Student: The target is a thioredoxin-like fold domain-containing protein from the Terrabacteria group: MNIKLVQKIKLDGNSCRKSAKVLNELKELNLLDKIDEIIAADERQQSDSKGFDLAKKYNVSSAPFFIVEKEGTTKIYTAYYRFMKDVFNIIVSEEDEISEMMAQNPELDYI

The starting binder is an antibody Fv: VH: QVQLVQSGAEVKKPGASVKVSCKGSGYTLSDYYIHWVRQAPGQRLEWIGEIIPALGLAYYNQKFKGRVTLTVDISASTAYMELSSLRSEDTAVYYCARQPTSLGLGGGMDVWGQGTLVTVSS VL: DVVMTQSPLSLPVTPGEPASISCRSSQSLYSFFEYDALNWYLQKPGQSPQLLIYGASNRASGVPDRFSGSGSGTDFTLKISRVEAEDVGVYYCMQDLDDPVTFGQGTKVEIK

Backbone model:
Amino acid sequence: MNIKLVQKIKLDGNSCRKSAKVLNELKELNLLDKIDEIIAADERQQSDSKGFDLAKKYNVSSAPFFIVEKEGTTKIYTAYYRFMKDVFNIIVSEEDEISEMMAQNPELDYI
Amino acid sequence: QVQLVQSGAEVKKPGASVKVSCKGSGYTLSDYYIHWVRQAPGQRLEWIGEIIPALGLAYYNQKFKGRVTLTVDISASTAYMELSSLRSEDTAVYYCARQPTSLGLGGGMDVWGQGTLVTVSS
Amino acid sequence: DVVMTQSPLSLPVTPGEPASISCRSSQSLYSFFEYDALNWYLQKPGQSPQLLIYGASNRASGVPDRFSGSGSGTDFTLKISRVEAEDVGVYYCMQDLDDPVTFGQGTKVEIK
């Protein structure tokens, strides 16, 4: 299983504040080492940024997001709580899990 | 008992710098984001920035970028805000506040320091 | 910057009456974390702000149940079901979706 995190890098060279908070939470849970690759969607390097290329490839309009590759299958997570549940079996809260399930983006579902 | 205790009031001249400390007790600093917020007399609250202690990363309101530096000393459980090139319009009460890093809901700024009055006058 | 607009700016009340404060944002506050990034604070006279509501509708620890938050997207409301004398002060909404974090103008609640 290969896990990629795509984060937005702002013009000042720092990760966007929301991406930094995702990284901080993964670090606190001792899960940061489980992320195989952290990829920049870098505003300073627009045409040269792998993160923007991946966002375009998977039709994702926001960062951060996760790309999970397992046994030839690729799954994209744009909802943090769904990623944590599916990949790490961590339930953040029952209310948040129910809301995320109901708000799941159908454009990112497999057919 | 959870507390954020800030350094005392300061009087400064235009062009000087000020460094405000915010010492936490009763909690582990790296479990929280630390915000800095100011309030000029009769004005609304204004966000200065935020520091993520566990990552050592600071985020600034662009209005203050170039003049403000946020730092943390984890071993002393203390956050610092330094504001340079002071102007009379920087006269305000400066607050530090913590926000839980809890998973999911970010929470709000649940504990605030007592505030530090910085007066800039010639 | 996300503009936060509160109304009313001044709200005189009689103890025991309900009160309602509106907050509108210039853009949707729905976040990647699947909640509205809208918080409410009370600043009592001579005190630091204190958190009342986070995520639009969640009461902070120790906040009485007479306080409630509602709304989503761009329109949010703080309600006090029965105003008490200790509820006087300035109420602020705050968004934490986009940088910079921004506050409303404040609503001054005072006893008639």

What does the site look like?

Tutor: All structures and binding effects here come from prediction, not laboratory measurement. Numbering is sequential along each chain; binder residues carry HC (heavy chain) or LC (light chain), and unprefixed residues are the target's.

The site centres on a helix presenting R17, K18 and K21, whose positive charges meet HC E50, LC D96 and LC D99. Nearby, CDR-H2 covers A20 and N24, while CDR-L1 reaches P64, T78 and Y80.

Student: Is the HC Y59E variant predicted to outperform the start at binding?

Tutor: No, it underperforms. This CDR-H2 tyrosine hydrogen-bonds to the S15 backbone and rests against C16, R17 and A20. The glutamate variant cannot be placed reliably, so lost ring packing is only a possible explanation.

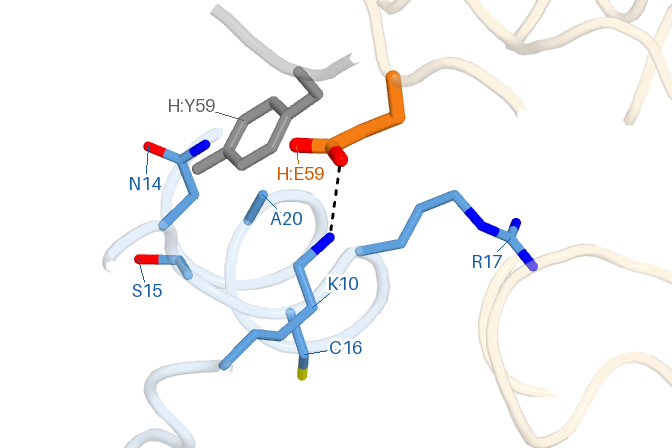
HC Y59E, with the old side chain gray, the new one orange, and target residues including S15, R17 and A20 blue. Dashes in these pictures mark polar contacts in a single prediction; a bond that most other predictions lack is treated as absent in the text.

Student: Is HC L103K likely to make the binder stickier?

Tutor: No, predicted binding is about the same. In CDR-H3, leucine only grazes V92, while lysine makes a backbone hydrogen bond to Y81. That bond needs no positive charge, and leucine stays.

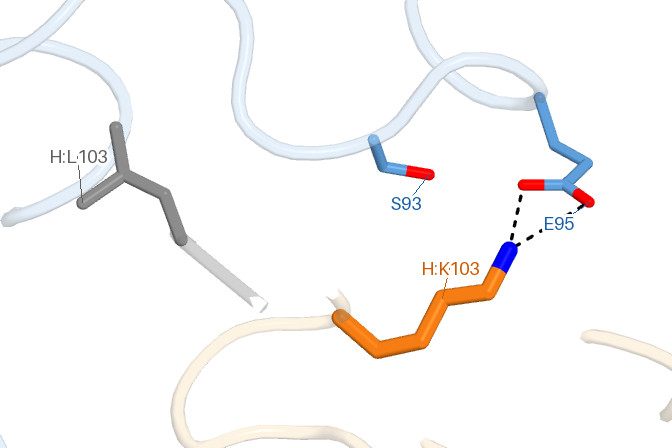
HC L103K near S93 and E95, with the old binder overlaid on the new pose.

Student: Does HC Y33F disrupt association?

Tutor: No, it promotes predicted association and joins the parent sequence, the best design so far. Either CDR-H1 ring lies against K21. Without the hydroxyl, HC Q99 loses its hydrogen bond to K21, but LC F32 gains F66 packing and a backbone bond with Y80, and LC F33 reaches K18. The benefit may be indirect.

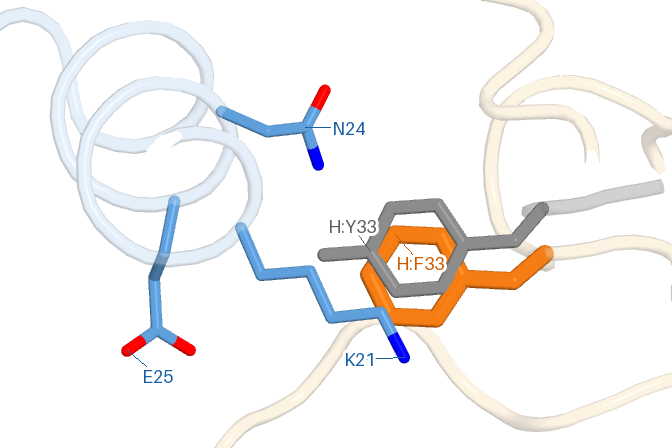
HC Y33F beside K21, N24 and E25.

Student: Any binding benefit from HC Y59Q?

Tutor: None; it's a predicted liability. Glutamine keeps the S15 backbone bond and R17 contact and adds a hydrogen bond to K10. However, A20 packing disappears, as does HC E50's salt bridge to K21. Polar contacts apparently cannot replace the ring.

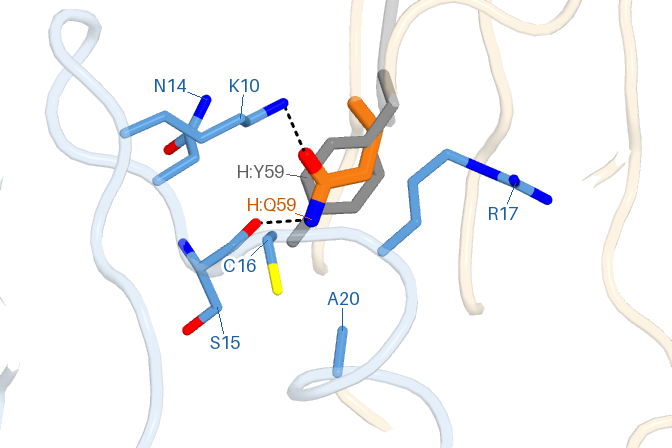
HC Y59Q beside K10, S15, R17 and A20.

Student: Is HC F33E expected to enhance or reduce affinity?

Tutor: It is expected to reduce it. Glutamate trades packing against K21 for a salt bridge, but the pose shifts: HC E50 loses its own bridge to K21, and HC I52 leaves A20 and N24. One new charge pair seems poor compensation.

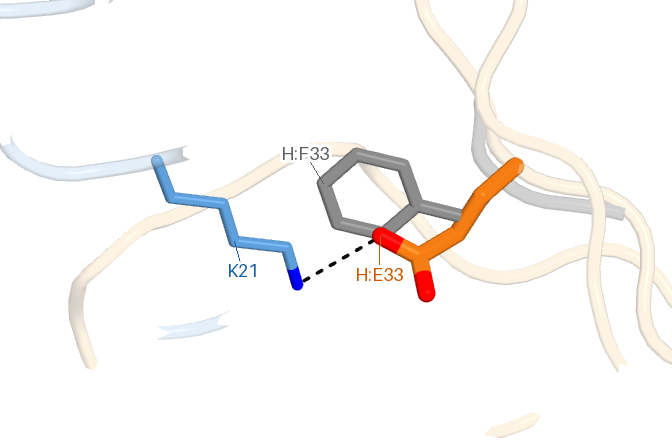
HC F33E beside K21, with the old binder overlaid on the new pose.

Student: Does LC P100S outperform the parent sequence?

Tutor: Yes, it is predicted to bind better and is carried forward. In CDR-L3, proline has no consistent target contact, and serine merely brushes R17. Nearby, LC D98 gains a backbone bond to R17 and a salt bridge with K18, while LC D99 releases R17. Removing a rigid proline may let the loop settle differently.

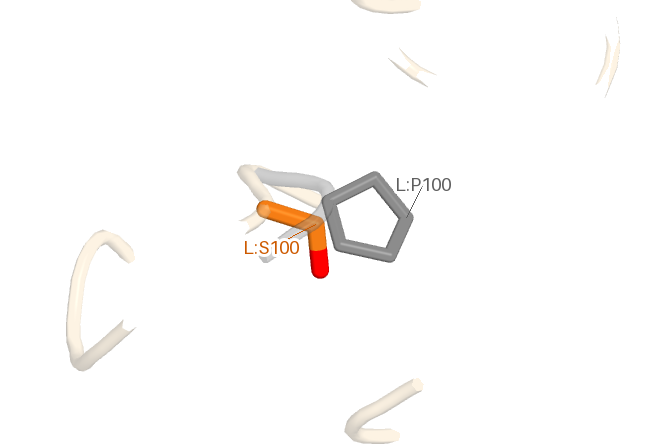
LC P100S, with the old binder overlaid on the new pose and no target residue close enough to draw.

Student: Is going back with HC F33Y likely to make it stickier?

Tutor: No, modelled binding hardly changes, so phenylalanine remains. Both rings contact K21, though HC L105 loses S93 with tyrosine. Phenylalanine's earlier advantage seems to depend on the surrounding sequence.

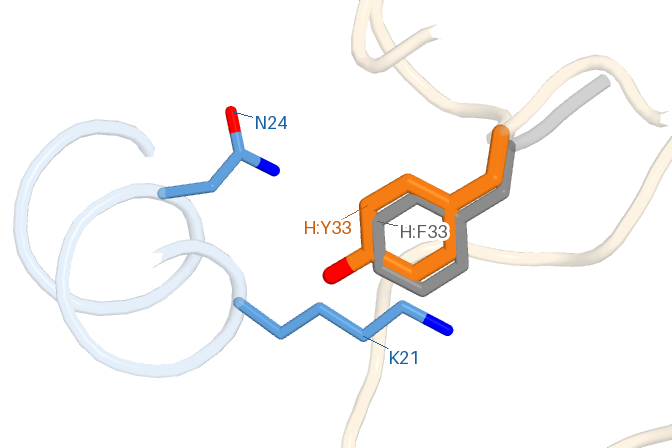
HC F33Y beside K21 and N24.

Student: Does LC E34G disrupt association?

Tutor: No, predicted association is essentially unaffected. This CDR-L1 glutamate lies against A79 and Y81 and hydrogen-bonds to the backbone of Y80, Y81 and R82. Glycine only skims Y81 and E95, but a new bond from LC Y30 to Y81 may compensate. Glutamate stays.

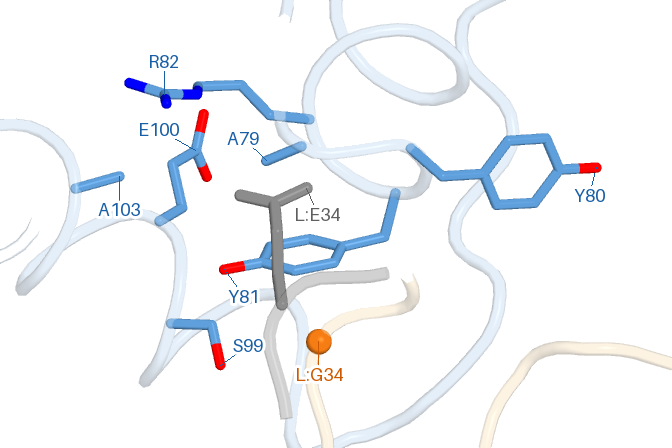
LC E34G beside A79, Y80, Y81 and R82.

Student: Any binding benefit from HC G104L?

Tutor: Yes, a predicted benefit, and it enters the parent sequence. Glycine scarcely reaches V92, whereas leucine extends from CDR-H3 onto Y80, Y81 and M84. HC L103 also gains V22. Covering this hydrophobic patch plausibly outweighs HC L55 losing A20 and HC L105 losing S93.

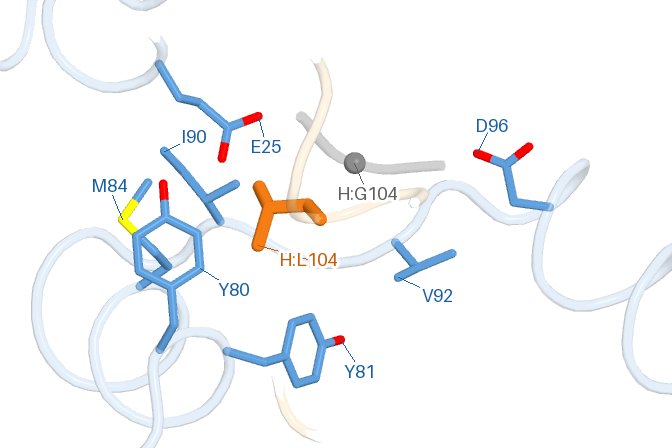
HC G104L beside Y80, Y81, M84 and V92.

Student: Should HC I52N enhance or reduce affinity?

Tutor: A reduction is expected. The CDR-H2 isoleucine covers A20 and N24; asparagine offers just a hydrogen bond to N24. Despite new backbone bonds from CDR-H3, HC E50 loses its K21 bridge and HC T101 its E28 bond. Nonpolar bulk seems better suited here.

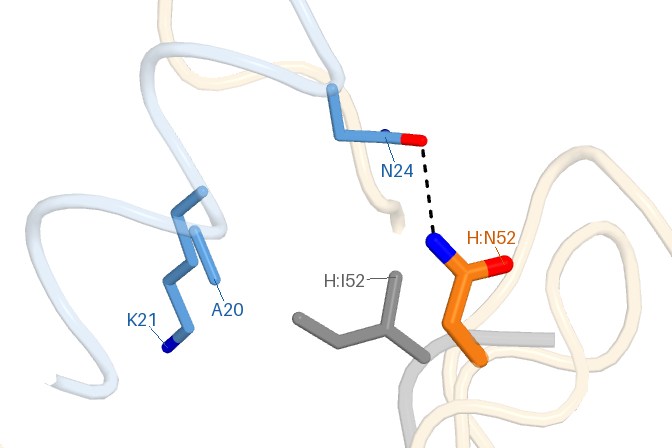
HC I52N beside A20, K21 and N24.

Student: Does the LC D98E variant outperform the parent sequence?

Tutor: No, they are predicted to perform alike, and aspartate stays. Both acids make the backbone bond to R17 and the salt bridge with K18, so the extra methylene appears to add nothing.

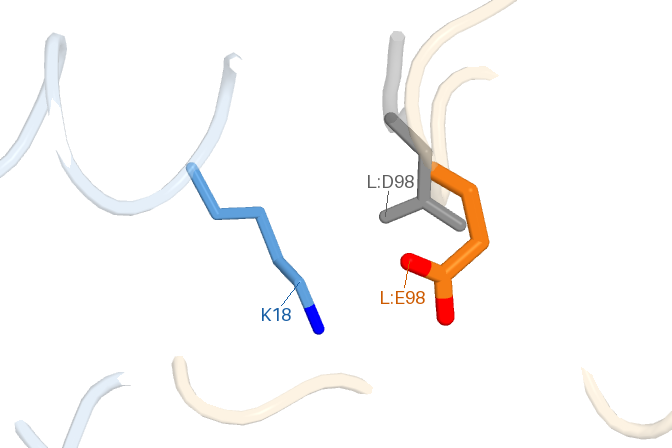
LC D98E beside K18.

Student: Is HC L104R likely to make the binder stickier?

Tutor: No, it is predicted to be less sticky. Arginine keeps Y81 and reaches V92 but gives up Y80 and M84. A long, charged side chain probably fits this patch less well than branched, nonpolar leucine.

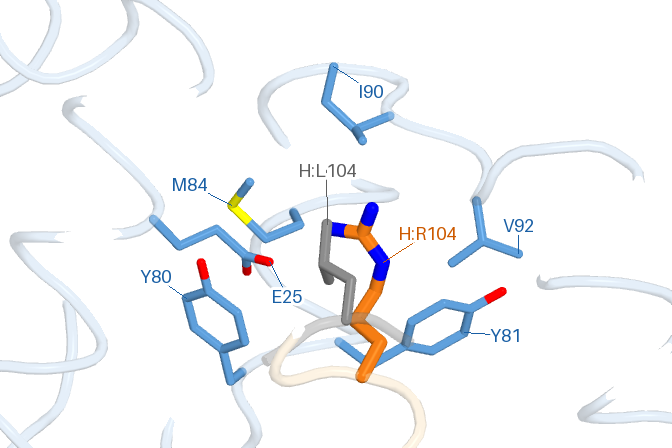
HC L104R beside Y80, Y81, M84 and V92.

Student: Does the neighbouring substitution, HC L103N, disrupt association?

Tutor: Yes, predicted association suffers severely. In this parent sequence, the leucine nestles among K21, V22, E25 and Y80, with a backbone bond to E25. Asparagine retains only a glancing contact with E25, and HC L104 loses M84. The two leucines seem to work together, in a much more engaged position than at the HC L103K step.

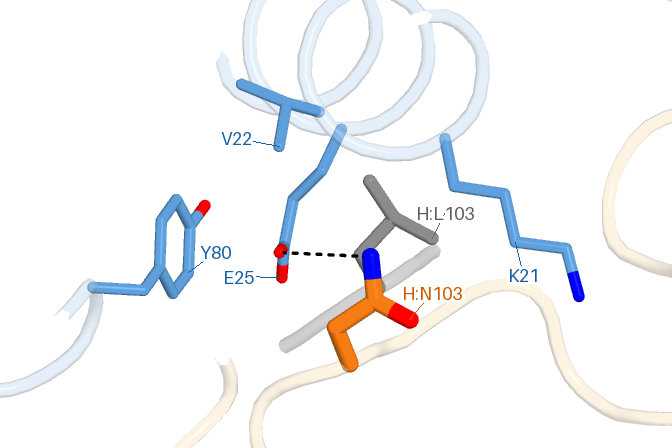
HC L103N beside K21, V22, E25 and Y80.

Student: Any binding benefit from HC I52S?

Tutor: None; this step is a computed liability. Serine loses isoleucine's hold on A20 and N24 and finds no stable replacement. As with asparagine, backbone bonds gained in CDR-H3 apparently fail to offset the missing packing.

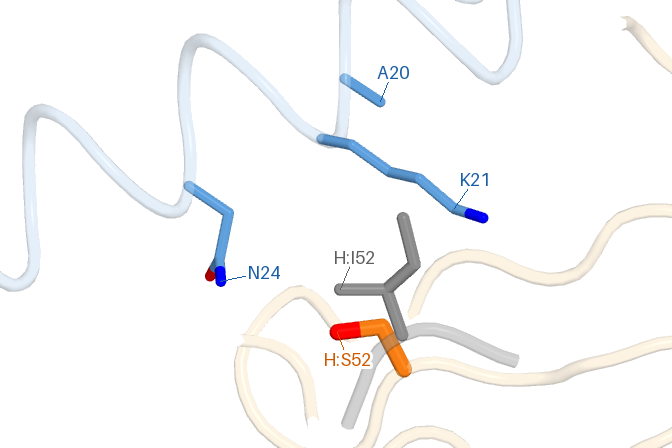
HC I52S beside A20, K21 and N24.

Student: Is HC L55D expected to enhance or reduce affinity?

Tutor: It is expected to do neither, so leucine stays. This CDR-H2 leucine touches N24, while aspartate has no lasting contact. HC Y32, HC R98 and HC P100 pick up the target's Q104, without net gain.

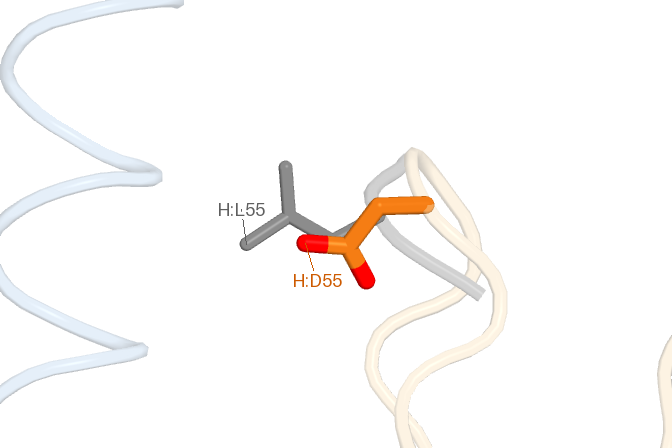
HC L55D, with the old binder overlaid on the new pose and no target residue close enough to draw.

Student: Does HC L55S outperform the parent sequence?

Tutor: No, their predicted binding is similar, and the substitution is not kept. Serine also gives up N24, while HC R98 bonds to the target's Q104 backbone and HC L105 meets E97. This leucine's contact looks dispensable.

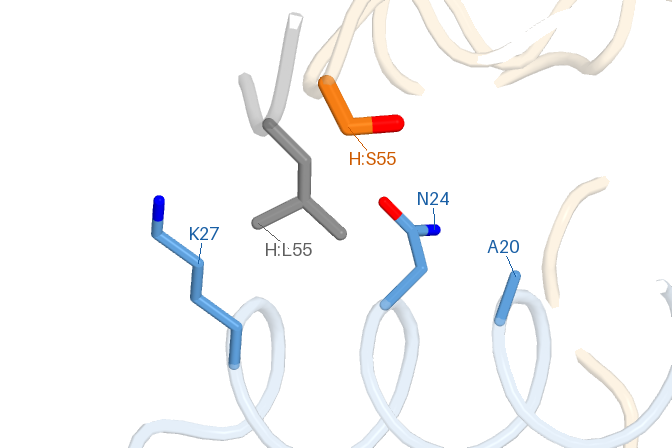
HC L55S near A20, N24 and K27.

Student: Which design is best overall?

Tutor: The one combining HC Y33F, HC G104L and LC P100S, predicted to bind far better than the start and with a confidently modelled interface: VH: QVQLVQSGAEVKKPGASVKVSCKGSGYTLSDYFIHWVRQAPGQRLEWIGEIIPALGLAYYNQKFKGRVTLTVDISASTAYMELSSLRSEDTAVYYCARQPTSLLLGGGMDVWGQGTLVTVSS VL: DVVMTQSPLSLPVTPGEPASISCRSSQSLYSFFEYDALNWYLQKPGQSPQLLIYGASNRASGVPDRFSGSGSGTDFTLKISRVEAEDVGVYYCMQDLDDSVTFGQGTKVEIK

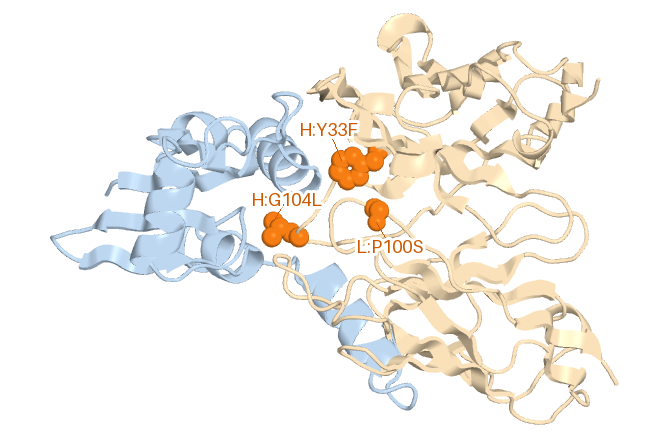
The final complex, with the target pale blue, the binder pale orange, and side chains differing from the start as orange spheres.

Student: So what does this target want from a binder?

Tutor: The predictions favor hydrophobic packing beside charge pairing. They prefer leucines at HC 103 and HC 104 over V22, Y80, Y81 and M84, isoleucine at HC 52 against A20 and N24, tyrosine at HC 59 along S15 to A20, and an aromatic ring at HC 33 against K21. Serine is preferred to proline at LC 100, perhaps for loop shape.

In the final model, HC E50, LC D96 and LC D98 pair with the basic helix, and LC F32 and LC F33 cover V22 and Y80, though no substitution tests removing those charges or rings. HC 55 and LC 34 tolerate the replacements tried, and LC 98 accepts either acid.

The predictions discourage replacing well-packed nonpolar or aromatic side chains with polar or charged ones, even when that offers a new hydrogen bond or salt bridge.